The target is a TfoX N-terminal domain-containing protein from Pseudomonadota, and the starting design is an antibody Fv, with residues numbered sequentially along each chain. All structures and shifts in binding here are computed, and none has been checked by measurement.

Target: MPLSPGFSDYVVELLAGLGRVEARRMFGGAGLFRDGVMFGVLLNDVVYFRVDDALQADLKAQGSEPWVYTRNDEAREMGYWRMPETAADDPDEAVDVARRSYAAAVKRKGDGVTKPKRTAAKKAPVKKAATVKSPAKARAKK

Starting design: VH: QITLKESGPTLVKPTQTLTLTCTVSGFSVSDYRVHWIRQPPGKALEWLGVIKLDGDTDYNAAFMSRLTITKDNSKNQVVLTMNNMDPVDTATYYCARPRTLVVSFAYWGQGTLVTVSS VL: DIQMTQSPSSLSASVGDRVTITCKASQDIYNKLAWYQQKPGKAPKLLIYDASRLRTGVPDRFSGSGYGTDFTFTISSLQPEDIATYFCQQDYVYPYTFGQGTKLEIK

This is the structural model for those sequences.
């Protein structure tokens, strides 16, 4: 299932308290980035966060589940866990979980992988008509 | 306890401007999107528009030339303004809120019937 | 705009009956469909979201299924308090659009 139109924008809006969060399209969904570090994945209108051991334990206790990718009938856990339903309904909780996820993602990258600076064009404001009803288009500002 | 309540005039003359206020409690309008939806008597619900956390809006194209949604975060209120009312705009008007990323409308005001007649 | 076509427009059934209502979208909406109950003079009440997920506190005699364009809402054993109008809504793209409803009456 592709992401619903506007889903990634809504997630970025929900996580605005983390700072400048950017969603970038990836096959089948999107990646969530801050400062060039991917800390989340969007698939089938579900938010998955990169975890460390402590965050994983907390999310599991809240009824979250790992993102499992199946390839050739083998299931793999990808190190991302579903945003708990309480956080999906509570922006303050969502930002708190996202902050911990971002910290885990930064630590993982710093431990073994040089972070490439993304040379994505600065997100220039795109002036759009006040309203649109087209799927997957930039939303009108007002 | 999450509540939404619509208030404003219940009778409007044709060509007048309707202003309805949605007063919410149990959440802040700075944290959640709020939508306006109406139901003409005996007919289907019609989605009018949404105001987002940052104050940006999306409107149903069928109404956007006459419709403005604004909010006041300090009063926890969302305001619907609809110009040039016509008798076909007679409906019960609702404000509603999704659960955030689950975008179905889990919370509704009780609605206010607005009658447009001479 | 995505049109939502509901059938039947009205339905009469006895307490204990299995009730089925269908909803068809004019375009693929995947699983982005909600079902509401509305009693006269009241706001709609969300029962089911994402086609098949029951809202917390809704009795499990209510269920939904479907994907794409064809969706089904079922009451497994009709109760007297289930007298209402039921309607579907797509929440895939703006403008959100609603079915015209199925009025459910008890014989």
């Amino acid at each position: 299932m592709p992401l619903s139109p506007g889903f990634s924008d809504y997630v970025v809006e929900l996580l605005a308290g983390l700072g400048r969060v950017e969603a970038r399209r990836m096959f089948g969904g999107a990646g969530l980035f801050r400062d060039g570090v991917m800390f989340g994945v969007l698939l089938n209108d579900v938010v998955y966060f990169r975890v460390d051991d402590a965050l994983q334990a907390d999310l599991k206790a809240q009824g979250s589940e790992p993102w499992v990718y199946t390839r050739n009938d083998e299931a793999r856990e990808m190190g991302y866990w579903r945003m708990p339903e309480t956080a999906a309904d509570d922006p303050d909780e969502a930002v708190d979980v996202a902050r911990r996820s971002y910290a885990a993602a930064v630590k993982r990258k710093g431990d073994g992988v040089t972070k490439p600076k993304r040379t994505a064009a600065k997100k220039a404001p795109v002036k759009k008509a006040a309203t649109v009803k087209s799927p997957a288009k930039a939303r009108a500002k007002k | 306890q999450i509540t939404l309540k619509e208030s404003g005039p219940t009778l409007v003359k044709p060509t007048q401007t309707l202003t309805l206020t949605c007063t919410v409690s149990g959440f802040s309008v700075s944290d959640y999107r709020v939508h306006w939806i109406r139901q003409p008597p005996g007919k289907a619900l019609e989605w009018l528009g949404v105001i987002k956390l940052d104050g940006d809006t999306d409107y149903n194209a069928a109404f956007m030339s006459r419709l403005t949604i604004t909010k006041d975060n300090s009063k926890n209120q969302v305001v619907l303004t609809m110009n040039n009312m016509d008798p076909v705009d007679t409906a019960t008007y609702y404000c509603a809120r999704p659960r955030t990323l689950v975008v179905s409308f889990a919370y509704w005001g009780q609605g206010t019937l607005v009658t447009v007649s001479s | 705009d995505i049109q939502m076509t509901q059938s039947p427009s009205s339905l009469s059934a006895s307490v204990g009956d299995r009730v089925t209502i269908t909803c068809k979208a004019s375009q693929d909406i995947y699983n982005k469909l909600a079902w509401y109950q509305q009693k006269p003079g009241k706001a709609p009440k969300l029962l089911i979201y994402d086609a098949s997920r029951l809202r917390t506190g809704v009795p499990d005699r209510f269920s939904g299924s479907g994907y794409g364009t064809d969706f089904t809402f079922t009451i497994s054993s009709l109760q007297p308090e289930d007298i209402a109008t039921y309607f579907c809504q797509q929440d895939y793209v703006y403008p959100y659009t609603f079915g015209q409803g199925t009025k459910l009456e008890i014989k």

The heavy CDR3 loop lays Thr100, Leu101 and Val103 against a helical patch formed by target Tyr10, Val11, Leu14 and Ala88. Beside it, heavy Arg33 and Arg99 form salt bridges with target Glu13 and Asp89, respectively. Light Tyr30, Tyr92 and Val93 cover the target's N-terminal loop. Each step is compared with the reference, the best design so far.

Problem: If the reference acquires heavy Pro98 to Leu, which way is binding predicted to move?

Solution: Sharply downward. The proline, in heavy CDR3, only grazes target Tyr10, yet with leucine the complex cannot be modelled reliably. So slight a contact does not explain the loss; proline's rigid ring may hold the loop in shape.

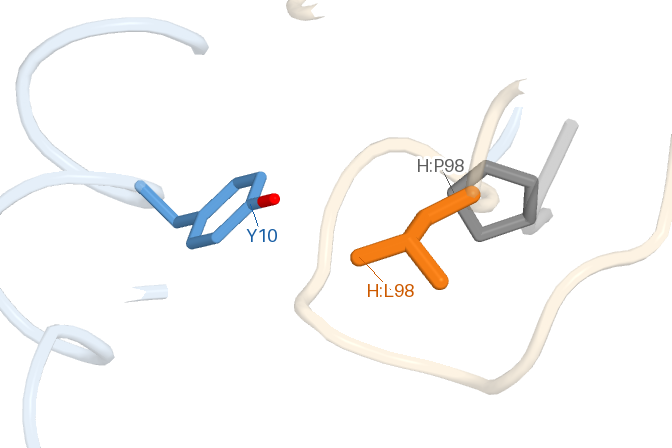
Heavy Pro98 to Leu near target Tyr10, with the old side chain gray, the new one orange and the target blue. Here and below, any dashes link polar atoms that lie close in one sampled model; only those that persist from model to model count as bonds in the text.

Problem: Are heavy Leu101 to Ile and light Tyr92 to Glu together a predicted help, a hindrance, or neither?

Solution: A large hindrance. In the reference, heavy Leu101 rests on target Tyr10, Val11, Leu14 and Ala88, and light Tyr92, in CDR3, on target Ser4 and Pro5. The variant has no dependable placement. Isoleucine's branch near the backbone may fit poorly, and glutamate swaps a ring for a charge, but their effects cannot be separated.

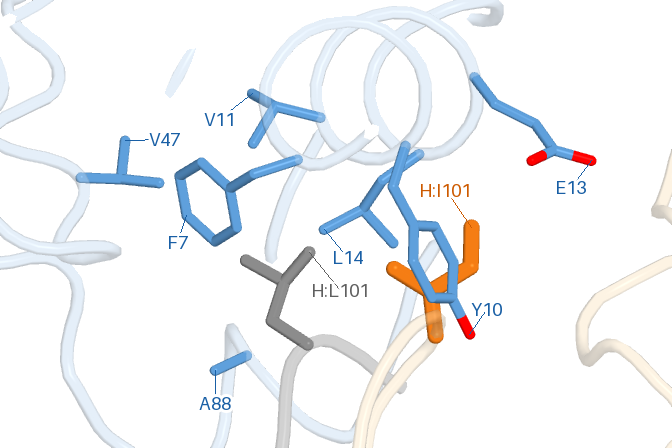
Heavy Leu101 to Ile, overlaid on the earlier pose, among target Tyr10, Val11, Leu14 and Ala88.

Problem: Is light Pro95 to Trp predicted to strengthen or weaken binding?

Solution: To weaken it. This CDR3 proline makes no lasting contact. Tryptophan reaches target Lys141, but the antibody shifts and heavy Leu101 loses its backbone hydrogen bond to target Ala88. The bulky ring may gain an outlying contact at the centre's expense.

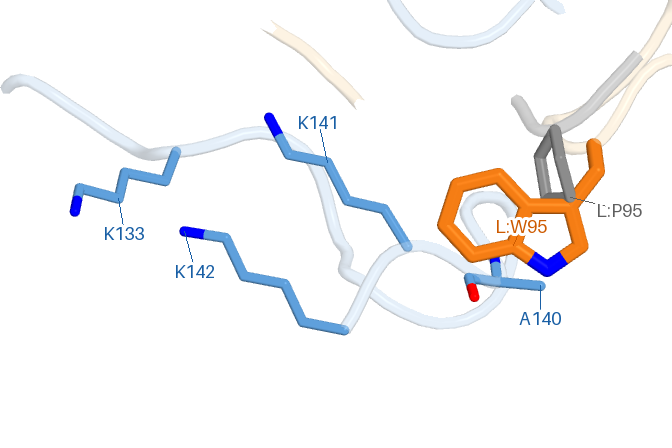
Light Pro95 to Trp near target Ala140, Lys141 and Lys142.

Problem: Suppose the reference takes light Val93 to Asp. Where does predicted binding go?

Solution: Probably nowhere, so the reference stands. Both side chains lie against target Pro5. As the antibody resettles, heavy Leu101 gains target Phe7 but loses its hydrogen bond to target Ala88, and heavy Val103 leaves target Tyr10. These gains and losses may cancel.

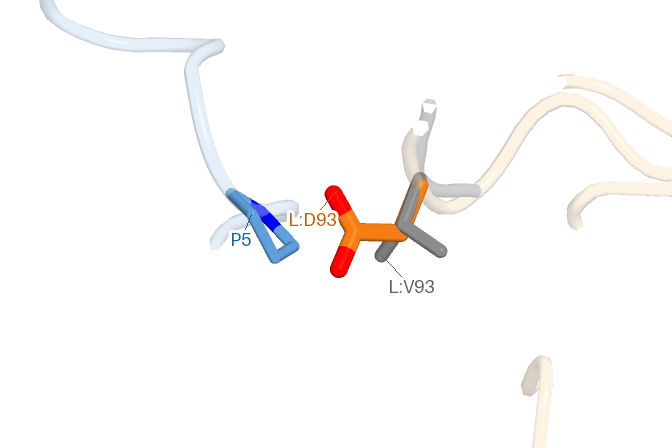
Light Val93 to Asp, overlaid on the new pose, beside target Pro5.

Problem: What is your verdict on heavy Asp31 to Lys: help, hindrance, or neither?

Solution: A predicted help, and this variant becomes the reference. The aspartate, in CDR1, only brushes target Pro91, whereas lysine forms a salt bridge with target Asp92. A long, positive side chain seems to suit this acidic stretch.

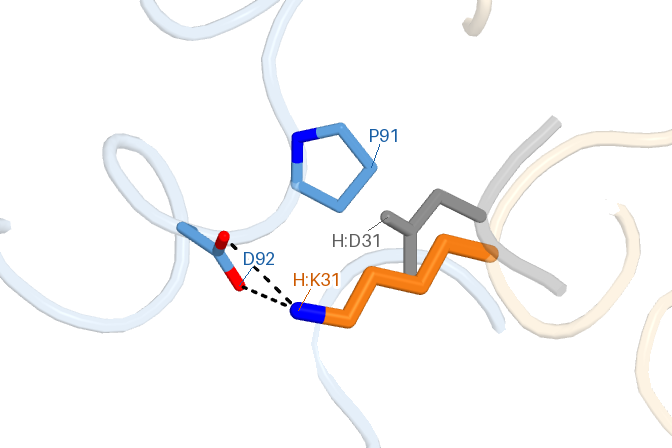
Heavy Asp31 to Lys near target Pro91 and Asp92.

Problem: Is light Tyr92 to Met expected to strengthen or weaken binding?

Solution: To weaken it greatly. Tyrosine sits against target Ser4 and Pro5, which methionine hardly reaches. The antibody shifts, and a new contact between heavy Leu101 and target Phe7 does not compensate. Aromatic rings stack well on proline, and a flexible chain is probably a poor substitute.

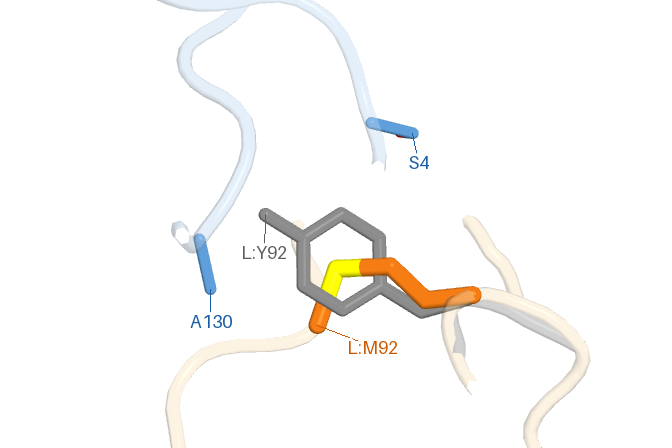
Light Tyr92 to Met, overlaid on the new pose, with target Ser4 and Ala130.

Problem: With heavy Leu101 to Ser and light Tyr30 to His, which way would predicted binding move?

Solution: Far downward. Leucine nestles against target Tyr10, Val11, Leu14 and Met83 in this reference, while small, polar serine only skims the patch. In light CDR1, histidine keeps target Pro2 but loses target Met1, which light Tyr67 picks up as the antibody moves. Lost hydrophobic packing is a plausible cause at either position.

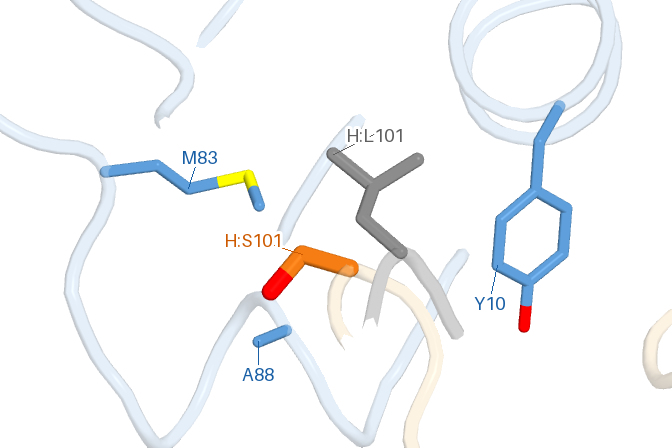
Heavy Leu101 to Ser, overlaid on the new pose, near target Tyr10, Met83 and Ala88.

Problem: Would you call heavy Lys31 to Trp with heavy Arg33 to Ile a help, a hindrance, or neither?

Solution: A severe hindrance, by prediction. These CDR1 changes remove the charges that pair with target Asp92 and Glu13, and no reliable pose emerges. Hydrophobic side chains probably leave those acids without partners, though neither change is tested alone.

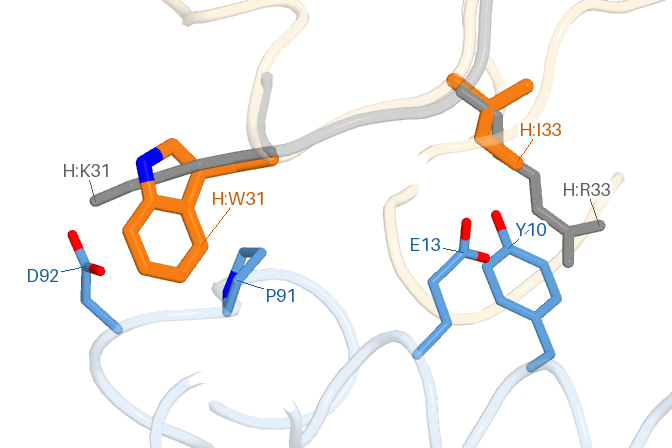
Heavy Lys31 to Trp and Arg33 to Ile, overlaid on the earlier pose, near target Glu13 and Asp92.

Problem: Is heavy Leu53 to Arg with light Val93 to Asp predicted to strengthen or weaken binding?

Solution: To strengthen it, and both changes enter the reference. Arginine, in heavy CDR2, keeps leucine's contacts with target Glu13 and adds a hydrogen bond to that residue's backbone. Light Asp93 settles on target Pro5, which valine only grazes in the preceding reference. The antibody shifts, drawing heavy Asp54 away from the like charge of target Glu13 and bringing light Tyr94 onto target Arg139. Since the aspartate alone is neutral in an earlier step, arginine is the likelier contributor.

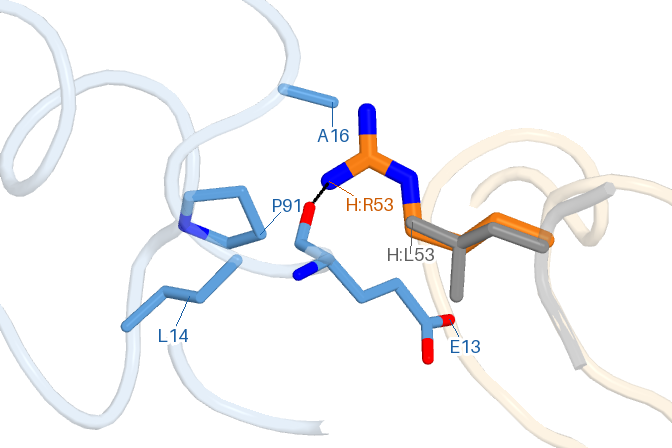
Heavy Leu53 to Arg, overlaid on the new pose, near target Glu13 and Leu14.

Problem: If the reference acquires heavy Arg53 to Tyr and light Tyr92 to Ser, where does predicted binding go?

Solution: Steeply downward. Gone are the arginine that hydrogen-bonds to target Glu13 and the ring covering target Ser4 and Pro5. The variant cannot be placed with confidence, and either loss could be responsible.

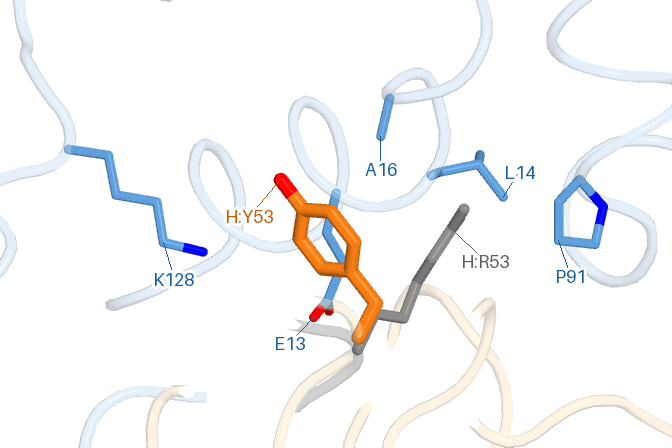
Heavy Arg53 to Tyr near target Glu13, Leu14 and Ala16.

Problem: How do you judge heavy Thr100 to Leu with light Tyr92 to Asn: help, hindrance, or neither?

Solution: A large predicted hindrance. Threonine hydrogen-bonds to the backbone of target Ala88 and, through its own backbone, to target Tyr10. Leucine lies along target Ala88 through Pro91 with neither bond, while asparagine scarcely meets target Ser4 and Pro5. In the shifted complex, heavy Arg97 replaces heavy Arg99 as the partner of target Asp89. The missing threonine hydroxyl and tyrosine ring may both matter.

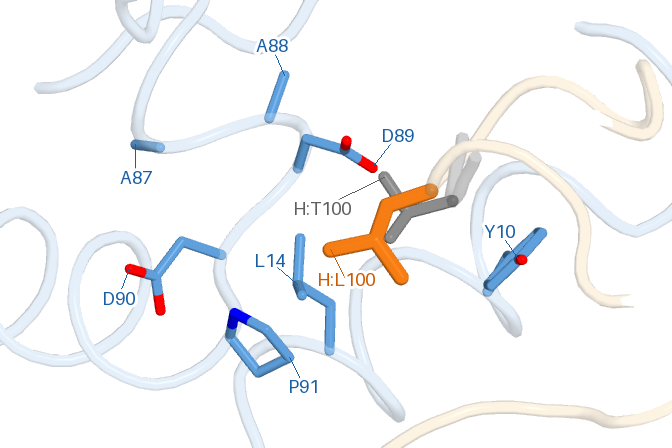
Heavy Thr100 to Leu near target Tyr10, Ala88 and Asp89.

Problem: Are heavy Arg99 to Phe and heavy Val102 to Arg together predicted to strengthen or weaken binding?

Solution: To strengthen it, and both join the reference. Phenylalanine gives up the salt bridge to target Asp89 and makes only glancing contact. The new arginine pairs with target Glu85, where valine has no steady partner. Backbone hydrogen bonds also rearrange, linking heavy Thr100 to target Asp89 and heavy Leu101 to target Tyr10. The loop's positive charge may be better placed, but the credit belongs to the pair.

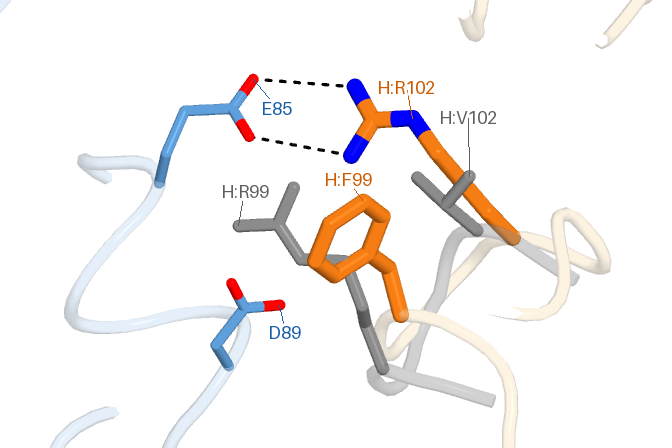
Heavy Arg99 to Phe and Val102 to Arg near target Glu85 and Asp89.

Problem: Given light Lys32 to His and light Tyr94 to Ser, which way would predicted binding move?

Solution: It stays about flat, and neither change is kept. Histidine, in CDR1, still touches target Asp45 but lacks lysine's salt bridge to it and contact with target Met1. Serine, in CDR3, lets go of target Arg139. Light Asn31 takes up target Met1, but the contacts do not fully explain the small cost.

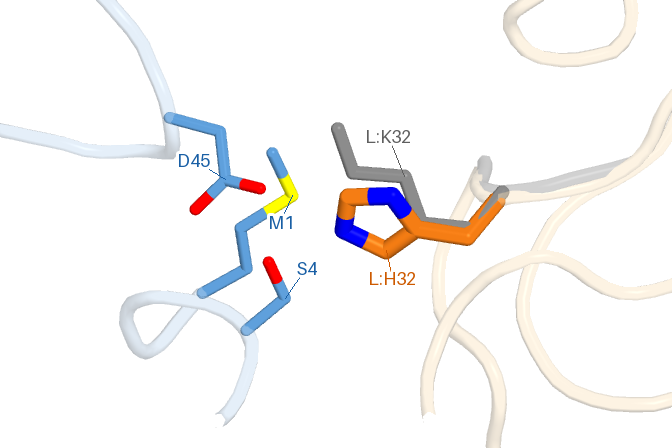
Light Lys32 to His near target Met1, Ser4 and Asp45.

Problem: Is heavy Tyr32 to Glu with light Tyr92 to Ser a help, a hindrance, or neither?

Solution: A major hindrance, as modelled. Heavy Tyr32, in CDR1, leans on target Pro91 and hydrogen-bonds to the backbone of target Asp89. The variant finds no trustworthy pose. Glutamate may be repelled by this acidic stretch, though removing the light Tyr92 ring from target Pro5 could be enough by itself.

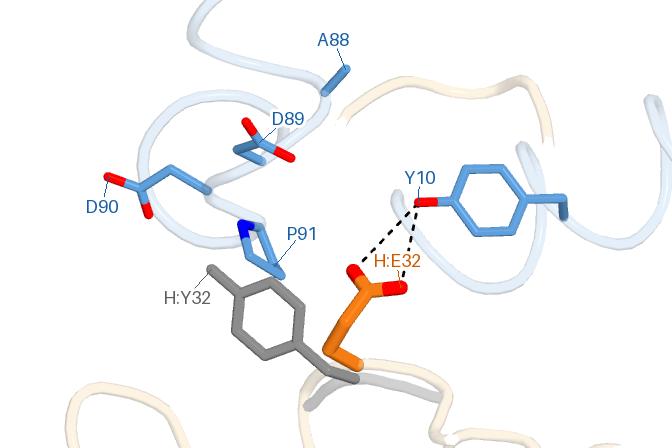
Heavy Tyr32 to Glu near target Asp89, Asp90 and Pro91.

Problem: Is heavy Asp56 to Glu with light Tyr94 to Trp predicted to strengthen or weaken binding?

Solution: Neither; predicted binding stays about the same, and the reference stands. In heavy CDR2, aspartate's salt bridge to target Lys141 gives way to a faint contact with target Lys133. Tryptophan rests on target Arg139 as tyrosine does. The target's C-terminal tail may be flexible enough to tolerate such changes.

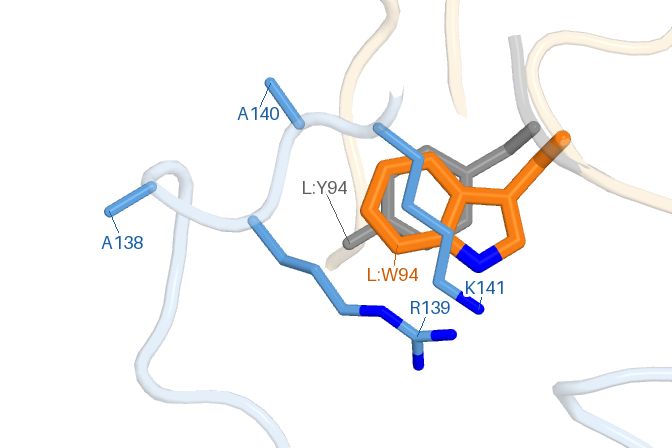
Light Tyr94 to Trp near target Ala138, Arg139 and Ala140.

Problem: If the reference takes only light Tyr94 to Ser, where does predicted binding go?

Solution: Probably nowhere, and the change is not kept. Serine replaces tyrosine's packing against target Arg139 with a hydrogen bond to it. A ring appears dispensable here.

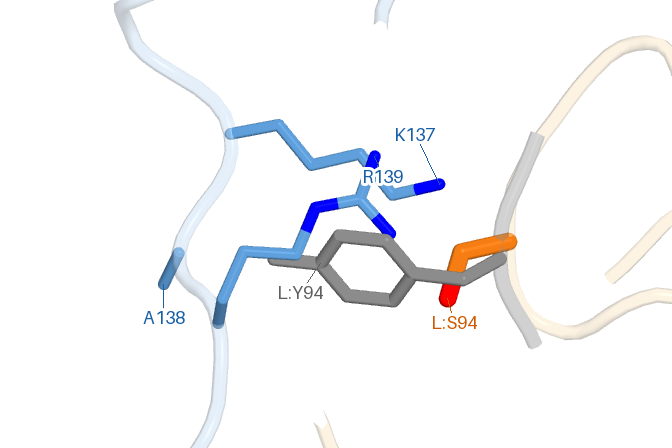
Light Tyr94 to Ser near target Lys137, Ala138 and Arg139.

The best design overall carries heavy Asp31 to Lys, Leu53 to Arg, Arg99 to Phe and Val102 to Arg, plus light Val93 to Asp. It is predicted to bind far better than the start, with a confidently modelled interface.

Final design: VH: QITLKESGPTLVKPTQTLTLTCTVSGFSVSKYRVHWIRQPPGKALEWLGVIKRDGDTDYNAAFMSRLTITKDNSKNQVVLTMNNMDPVDTATYYCARPFTLRVSFAYWGQGTLVTVSS VL: DIQMTQSPSSLSASVGDRVTITCKASQDIYNKLAWYQQKPGKAPKLLIYDASRLRTGVPDRFSGSGYGTDFTFTISSLQPEDIATYFCQQDYDYPYTFGQGTKLEIK

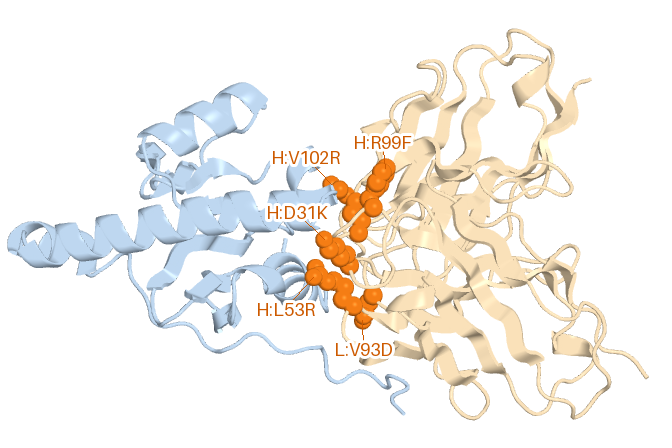
The final complex, with the target pale blue, the binder pale orange and side chains that differ from the start as orange spheres.

Against this target, the predictions favor a hydrophobic centre: heavy Leu101 on target Phe7, Tyr10, Val11 and Leu14, with the small, polar heavy Thr100 beside it. They favor tyrosine at light 92 against target Ser4 and Pro5, and proline at heavy 98, probably for loop shape. Single changes support those last two choices, whereas the case for keeping heavy Tyr32, Arg33, Thr100 and Leu101 rests on paired changes.

Around the centre, the predictions favor long, positive side chains facing the target's acids: heavy Lys31 at target Asp92, heavy Arg33 and Arg53 at target Glu13, and heavy Arg102, introduced together with heavy Phe99, at target Glu85. Light 93 and 94 appear tolerant. The changes to avoid are replacing light Tyr92, putting bulk in place of heavy Pro98 or light Pro95 and, less certainly, making the centre polar or stripping positive charge from heavy CDR1.